# Nanobody variants against tubulin-specific chaperone A

Target, tubulin-specific chaperone A from leotiomyceta: MPQPTPLAIATSSLQRLVKEEASYHSELEMQQKRIERLESAQPTINGEGGEEDAESEAERGNQEFLLKQESRMANADLPLSFSLRQRKALEETKAVFPRLRERIVEGMANLEALLASAPEGDPDVAKAREVIEQAKAATG

Starting nanobody, numbered sequentially rather than by an antibody scheme: EVQLVESGGGLVQPGRSLTLSCAASGFYFDIYRSGWYRQAPGKQRELVAAIAIISTDYNDSVKGRFTISRDNAKNSIYLQMNSLRPEDTALYYCAARFFFRSDYYWGQGTQVTVSS

Predicted starting complex, target first:
């Protein structure tokens, strides 16, 4: 098998970072929804007019009561500990984006430099340009 | 592709210190989870310390004695091991985990032996 060219290696590296960025966005969305469910007193959709605020407060109180019951049965403070772990995981996910963006910007710059010196007819040029456009969308 | 290279192991007396290092290529410690595991003879491999983007986590048996850290410029993680005990004797592995995957990349291990 021929050795991959620097252009092909740089293309694959940048594509990997872009794929990871998309995965982190998906994880962030899931974490936010999970936290909203844990911290909301809204177990069902409130379908009719001005009941939402009063019902939401009652449902939060009921949810907290049920979570305390569960903690006594299985593990003290389990719902609070679980909610705290979810908030910590959210902060970890948020923290990745500045670092990941820096790595993507570096990868784009490296790939553009390699494209500027690529031989005519290099079969890897089309993929490299495609991945650069994906990376621009991810950071733009 | 991914390579993790450990160093810093050795033979030391109880109460002394060692620093383990792990350098990565093909992988960035500052956007993935990583850490140190150890395996003593006849025992299962166990987590020693983990480092994520912000936080760290430690096996209870090493809390207060070991510290994990990361140097993003050198793309390396470290394990500072203080107050070493004979039960810390083990083969220590650097490990890294890609986001959303259960598979790990492992280094070859570096031996730490604590003996008088």
């Amino acid at each position: 098998m021929p050795q991959p060219t620097p252009l092909a290696i740089a293309t694959s590296s940048l594509q990997r970072l872009v794929k990871e960025e998309a995965s982190y966005h998906s994880e962030l969305e899931m974490q936010q929804k999970r936290i909203e469910r844990l911290e909301s007193a809204q177990p069902t959709i409130n379908g009719e007019g001005g009941e939402e605020d009063a019902e939401s407060e009652a449902e939060r109180g009921n949810q907290e009561f049920l979570l305390k019951q569960e903690s006594r049965m299985a593990n003290a403070d389990l719902p609070l500990s679980f909610s705290l772990r979810q908030r910590k995981a959210l902060e970890e996910t948020k923290a990745v984006f500045p670092r990941l963006r820096e790595r993507i910007v570096e990868g784009m710059a490296n790939l553009e430099a390699l494209l500027a010196s690529a031989p005519e007819g290099d079969p890897d040029v089309a993929k490299a340009r495609e991945v650069i456009e994906q990376a621009k969308a991810a950071t733009g | 592709e991914v390579q993790l290279v450990e160093s810093g192991g050795g033979l030391v007396q109880p109460g002394r210190s060692l620093t383990l290092s792990c350098a990565a290529s093909g992988f960035y410690f500052d956007i993935y989870r990583s850490g140190w595991y150890r395996q003593a003879p006849g025992k299962q491999r166990e987590l020693v310390a983990a480092i994520a983007i912000i936080s760290t986590d430690y096996n209870d048996s090493v809390k207060g004695r070991f510290t994990i850290s990361r140097d993003n410029a050198k793309n390396s993680i470290y394990l500072q091991m203080n107050s070493l005990r004979p039960e810390d004797t083990a083969l220590y592995y650097c490990a890294a985990r890609f986001f959303f995957r259960s598979d790990y990349y492992w280094g070859q291990g570096t031996q730490v032996t604590v003996s008088s």

All structures here are computer models, and each effect on binding is predicted from them rather than measured.

Design 1. I53G is predicted to be neutral, so the starting nanobody remains the reference, the best design so far. Binder Ile53 lies against target Ala95 and Val96 and hydrogen-bonds to Glu92 through its backbone, whereas glycine holds no stable contact. The binder shifts and picks up contacts elsewhere, including a backbone hydrogen bond from its Gly26 to target Arg16, which may offset the loss.

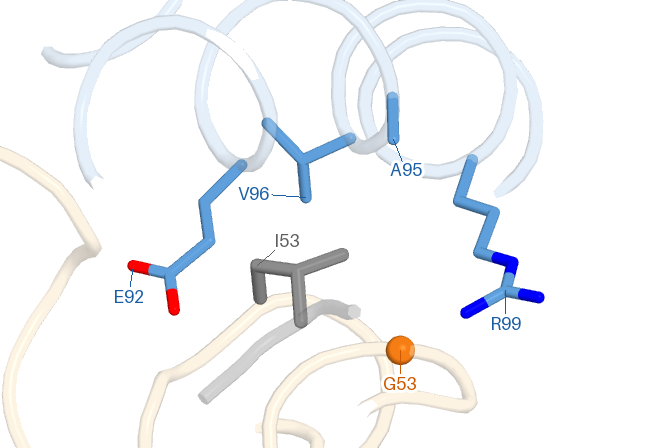
I53G near target Glu92, Ala95, Val96 and Arg99, with the old side chain in gray, the new residue in orange and target residues in blue. Only one of the repeated predictions is pictured each time, with dashes for its possible hydrogen bonds; the text follows the consensus of the predictions, so the two can differ.

Design 2. D30E has a positive predicted effect and becomes the reference. The longer acid keeps the salt bridge to target Arg103 and also reaches Arg99. In the adjusted pose, binder Tyr32 hydrogen-bonds to target Arg16, and the backbone of binder Asn72 to target Arg103, so the gain may be partly indirect.

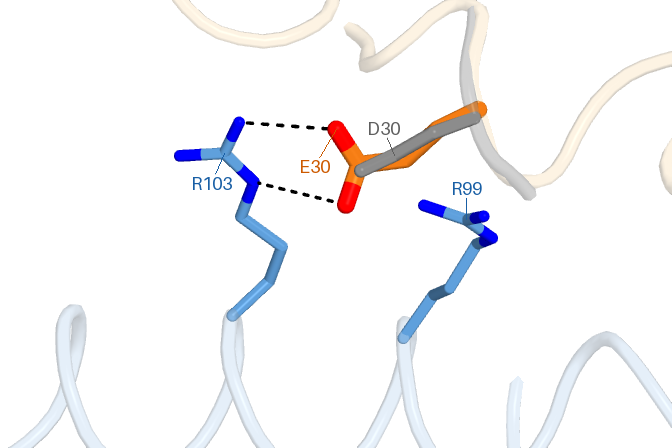
D30E beside target Arg99 and Arg103, with the old binder overlaid on the new pose.

Design 3. Together, E30D, F100D and R101S are predicted to be beneficial, and all three carry forward. The restored binder Asp30 keeps both target Arg99 and Arg103. Binder Asp100 gives up phenylalanine's contacts with target Ser23, Tyr24 and Glu27 and brings a like charge near Glu27, which binder Phe99 now touches. Neither residue at binder position 101 has a lasting contact. These contacts do not explain the gain, and no single edit can be credited.

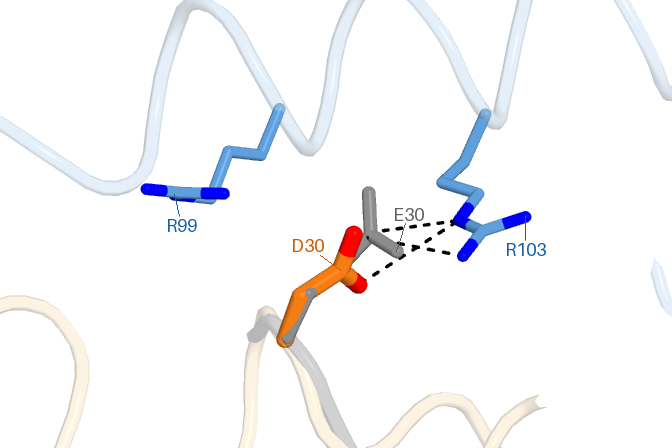
E30D with target Arg99 and Arg103.

Design 4. S55N, F99D and Y105A are predicted to be strongly deleterious. Binder Asn55 preserves the hydrogen bonds to target Glu92, but binder Ala105 loses tyrosine's bond to target Arg16. At binder position 99, a ring resting on target Tyr24 and Glu27 becomes an acid close to Glu20. Lost packing and charge repulsion plausibly both contribute.

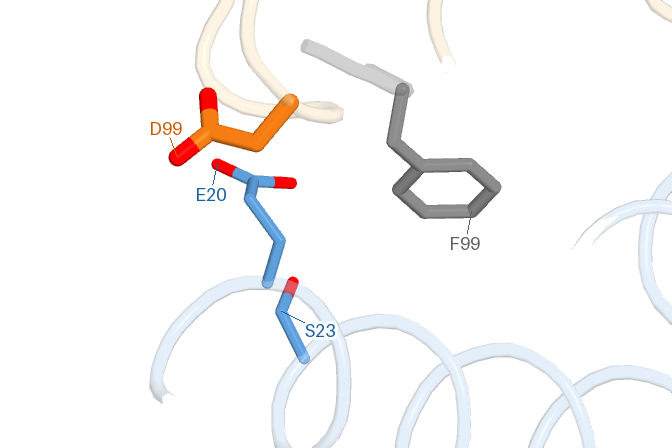
F99D near target Glu20 and Ser23, with the old binder superposed on the new pose.

Design 5. For F99K, the predicted effect is negative. Lysine still lies along target Tyr24 and Glu27, adding a salt bridge to Glu27 and a hydrogen bond to Ser23. However, the pose moves, separating binder Phe98 from target Glu20 and Ser23, and binder Tyr32 from target Arg16. The new polar contacts apparently fail to repay that disturbance.

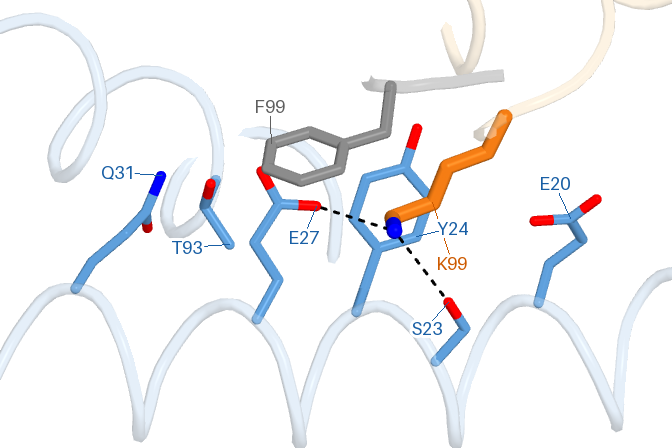
F99K among target Glu20, Ser23, Tyr24 and Glu27.

Design 6. Y28E, I54K and F98N have a large negative predicted effect. In the reference, binder Tyr28 touches target Leu17 and Arg103, binder Ile54 meets target Glu91, Glu92 and Ala95, and binder Phe98 covers target Glu20, Ser23 and Tyr24. Replacing all three with charged or polar residues probably removes too much packing, but the variant cannot be placed reliably, so its contacts are unknown.

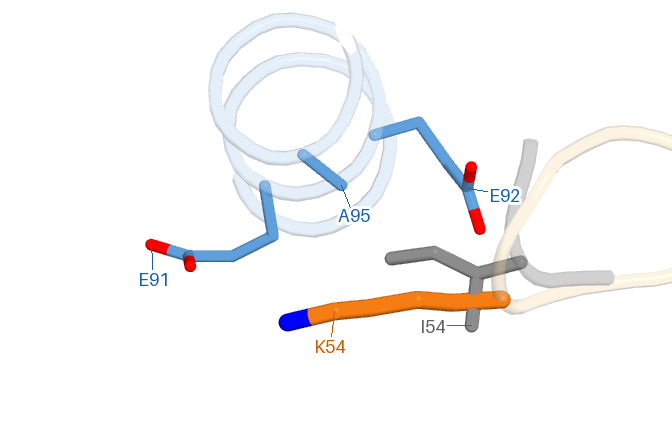
I54K with target Glu91, Glu92 and Ala95.

Design 7. Combining Y28W, D30Q and F98E is predicted to be highly deleterious. No trustworthy binding mode emerges. Chemically, binder Gln30 lacks the charge for a salt bridge to target Arg103, and binder Glu98 would put an acid beside target Glu20. The part played by tryptophan cannot be separated from these.

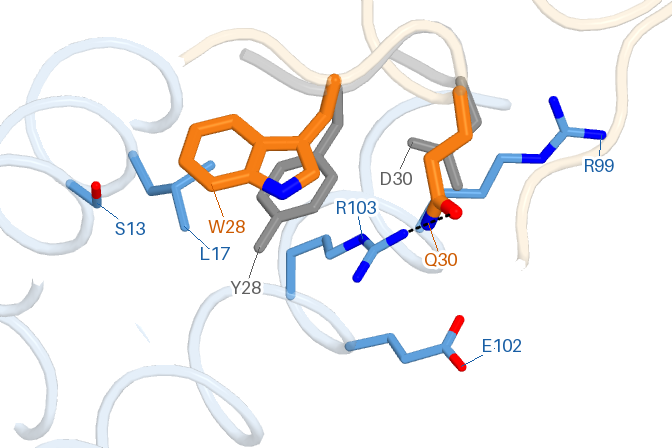
D30Q and Y28W near target Ser13, Leu17, Arg99 and Arg103.

Design 8. Y32K alone has a strongly negative predicted effect. Binder Tyr32 hydrogen-bonds to target Arg16 and Glu20 and rests against the latter, while the lysine variant has no dependable pose. Lysine could in principle pair with target Glu20, but may be repelled by Arg16 and offers no flat ring for packing.

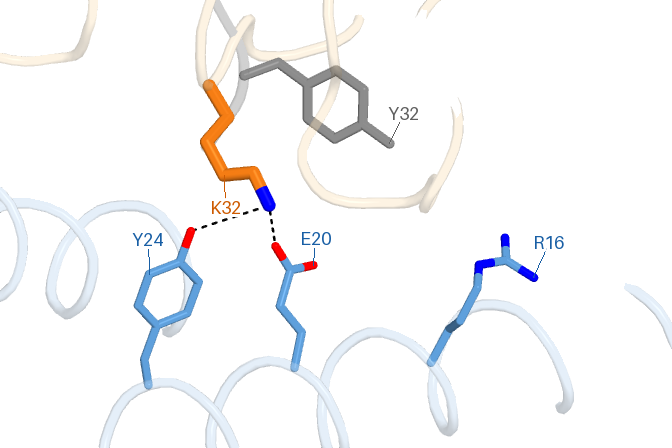
Y32K with target Arg16, Glu20 and Tyr24.

Design 9. F98R is predicted to be deleterious. The ring's contacts with target Glu20, Ser23 and Tyr24 give way to a hydrogen bond with Ser23. As the pose changes, binder Tyr32 and Tyr105 both let go of target Arg16. Despite the nearby acid, this site seems to prefer a nonpolar ring to a positive charge.

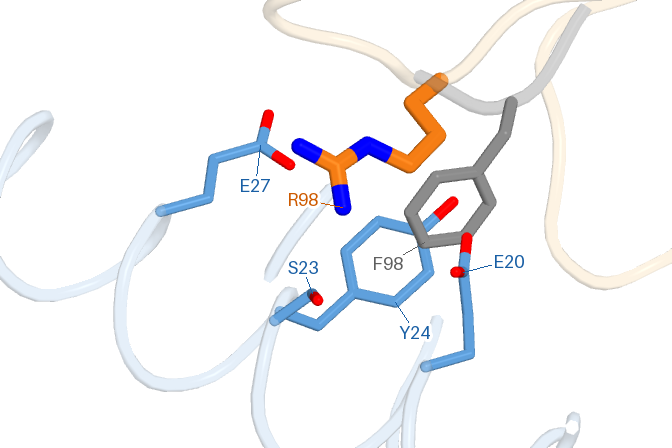
F98R beside target Glu20, Ser23, Tyr24 and Glu27.

Design 10. With I31V, I53P and F99L, the predicted effect is strongly negative. Binder Val31 loses isoleucine's contact with target Val96 and its backbone hydrogen bond to Tyr24. Binder Pro53, which has no backbone NH, keeps target Val96 but loses Ala95 and the bond to Glu92. Binder Leu99 sits against target Ser23 and Tyr24. The shifted pose also breaks the hydrogen bonds of binder Tyr32, so the cost may be spread widely.

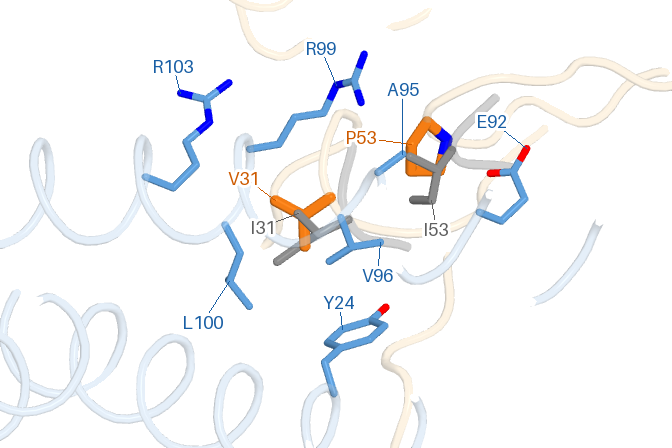
I31V and I53P among target Tyr24, Glu92, Ala95, Val96, Arg99 and Leu100.

Design 11. Y32Q, F98H and F99M are jointly predicted to be strongly deleterious. Binder Gln32 and His98 both hydrogen-bond to target Glu20, and binder Met99 retains the contacts of phenylalanine. Missing are the packing of the old rings at binder positions 32 and 98 and the bonds from binder Tyr32 and Tyr105 to target Arg16. Bonding to target Glu20 appears insufficient to replace them.

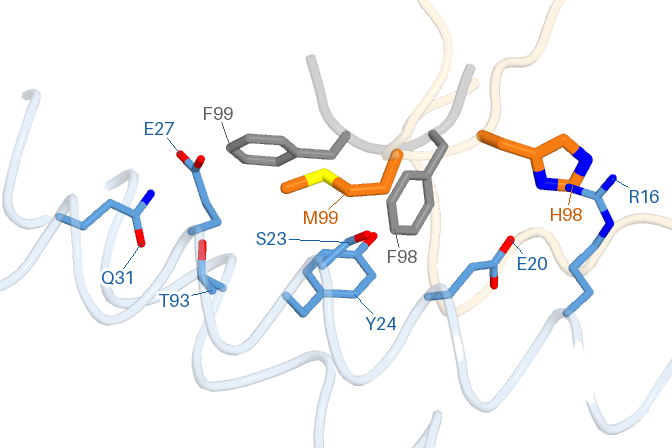
F99M and F98H with target Arg16, Glu20, Ser23, Tyr24 and Glu27.

Design 12. F99L on its own is predicted to be beneficial, and this design replaces design 3 as the reference. Leucine keeps target Tyr24 and Glu27 and adds Ser23 without moving the binder, suggesting that a branched aliphatic side chain fits this helical surface better than a ring. The loss in design 10 therefore probably involves I31V, I53P or both.

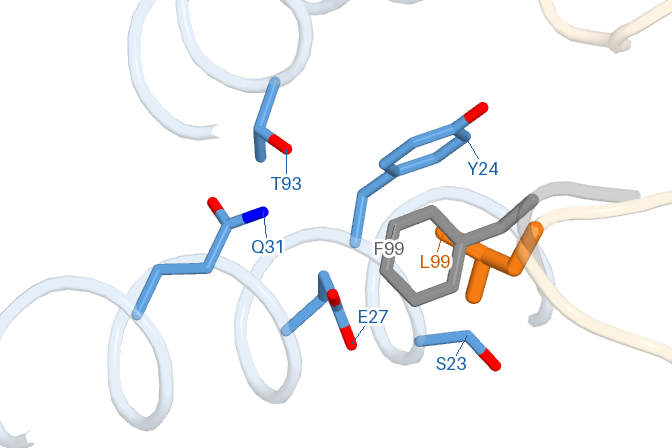
F99L near target Ser23, Tyr24 and Glu27.

Design 13. The predicted effect of Y28Q is large and negative. Glutamine still touches target Arg103, and even hydrogen-bonds to it, but no longer reaches Leu17. Binder Asn72 also loses its backbone bond to target Arg103 as the pose shifts. The tyrosine ring likely matters because it spans the nonpolar leucine and the arginine.

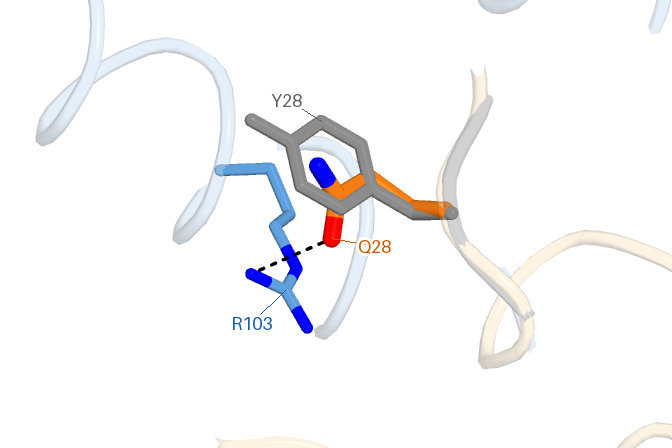
Y28Q beside target Arg103, with the old binder overlaid on the new pose.

Design 14. S55H is predicted to be neutral and is not carried forward. Histidine preserves serine's backbone and side-chain hydrogen bonds to target Glu92 and adds packing against Lys88 and Glu92. The position seems to tolerate extra bulk without profiting from it.

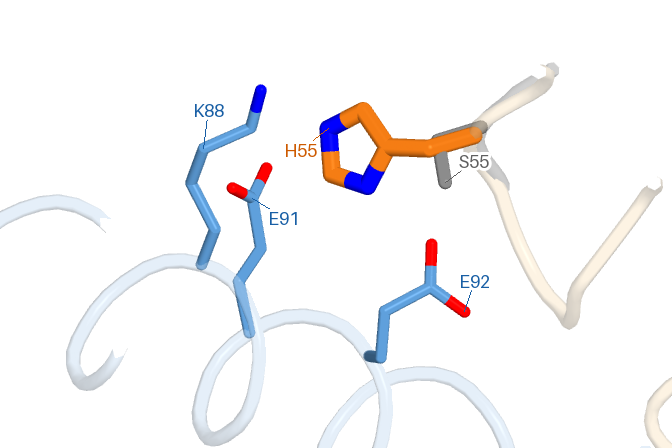
S55H with target Lys88, Glu91 and Glu92.

Design 15. F27W, I53R and I54H are predicted to be highly deleterious. Binder Trp27 leans on target Arg16, which phenylalanine only grazes. Binder Arg53 brings positive charge close to target Arg99, and neither it nor binder His54 keeps the isoleucines' contacts with target Ala95 or their backbone bonds to Glu92. The binder repositions, plausibly because these polar residues suit the nonpolar patch poorly.

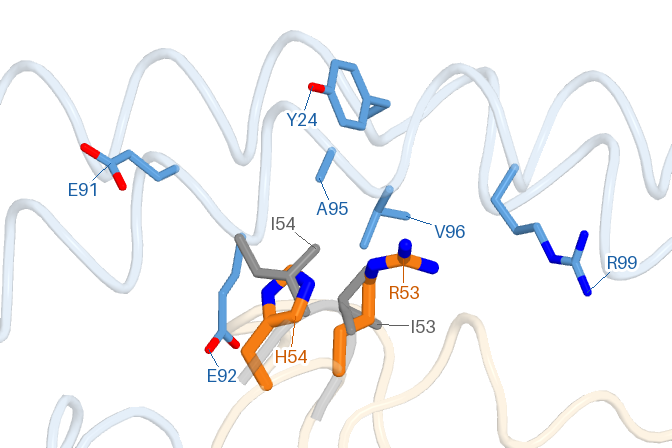
I53R and I54H near target Glu91, Glu92, Ala95, Val96 and Arg99.

Design 16. Y32E has a strongly negative predicted effect. Tyrosine's hydrogen bonds to target Arg16 and Glu20 vanish, the new acid faces Glu20, and binder Phe98 slips off target Ser23 and Tyr24. Since lysine also fares badly here, losing the ring and its hydroxyl is a likelier common cause than the sign of the charge.

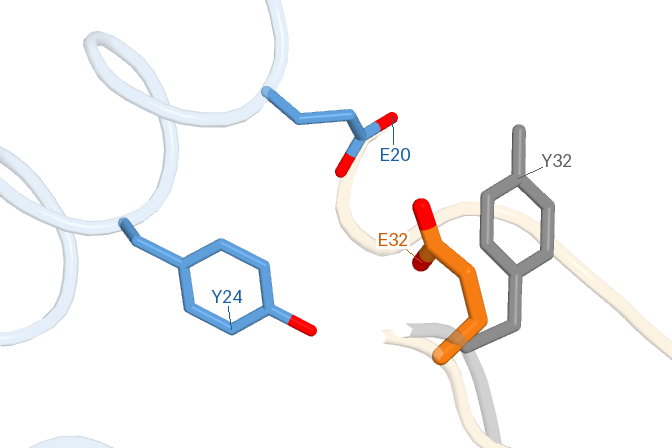
Y32E with target Glu20 and Tyr24, the old binder superposed on the new pose.

Design 17. G26E, Y28W and F98K are predicted to be strongly deleterious as a set. Binder Glu26 gains a salt bridge to target Arg16, and binder Trp28 keeps target Leu17 and Arg103 while adding Ser13. Binder Lys98 retains target Glu20 but leaves Ser23 and Tyr24, and binder Tyr32 loses its bond to target Arg16. Design 9 makes F98K a reasonable suspect, though it is not isolated here.

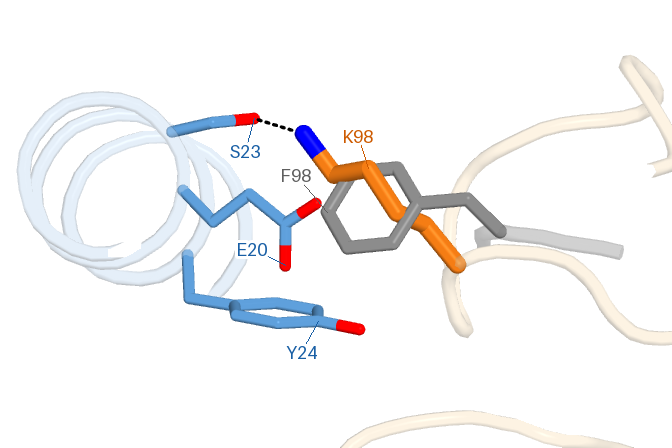
F98K beside target Glu20, Ser23 and Tyr24.

Design 18. For D30Y, the predicted effect is strongly negative. Tyrosine stays against target Arg99 and hydrogen-bonds to its backbone, but target Arg103 loses both the salt bridge and its bond to binder Asn72. Aspartate and glutamate each form that bridge, which points to negative charge as the useful feature.

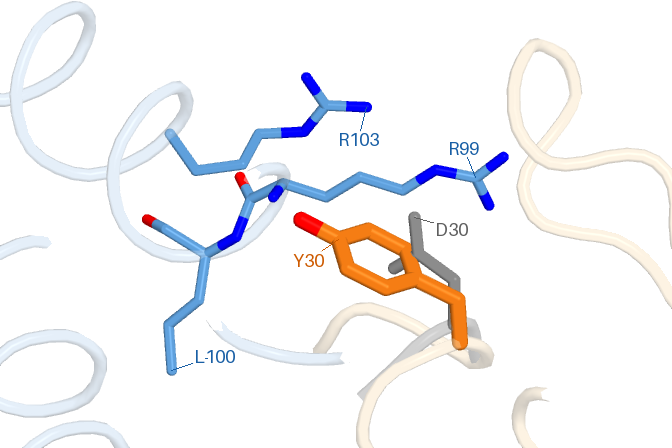
D30Y near target Arg99, Leu100 and Arg103, with the old binder overlaid on the new pose.

Design 12 is the best overall. It differs from the start by F99L, F100D and R101S, is predicted to bind far better, and has a confidently modelled interface.

Its sequence: EVQLVESGGGLVQPGRSLTLSCAASGFYFDIYRSGWYRQAPGKQRELVAAIAIISTDYNDSVKGRFTISRDNAKNSIYLQMNSLRPEDTALYYCAARFLDSSDYYWGQGTQVTVSS

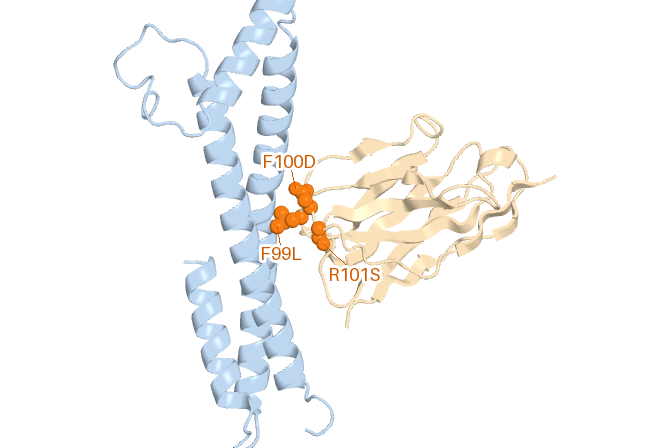
The whole final complex, with the target in pale blue, the binder in pale orange and side chains that differ from the start as orange spheres.

On this helical target surface, the predictions favor aromatic and aliphatic packing supported by specific polar contacts. In the binder's CDR1, they favor Tyr28 across target Leu17 and Arg103, an acid at position 30 for target Arg103, and Tyr32 linking target Arg16 and Glu20. In CDR3, they favor Phe98 over target Glu20, Ser23 and Tyr24, and Leu99 against target Ser23, Tyr24 and Glu27. Binder Asp100 and Ser101 are supported only as part of a combined change.

Binder Ile31, Ile53 and Ile54 cover the region around target Ala95, Val96 and Leu100, while the CDR2 backbone bonds to target Glu92. Their individual importance is less certain: positions 31 and 54 change only alongside others, and glycine at 53 is tolerated, as is histidine at 55.

The predictions disfavor replacing the binder's rings at 28, 32 or 98 with flexible polar or charged side chains, removing the acid at 30, or placing a charge at 99. They also caution against gaining a salt bridge or hydrogen bond at the expense of neighboring packing.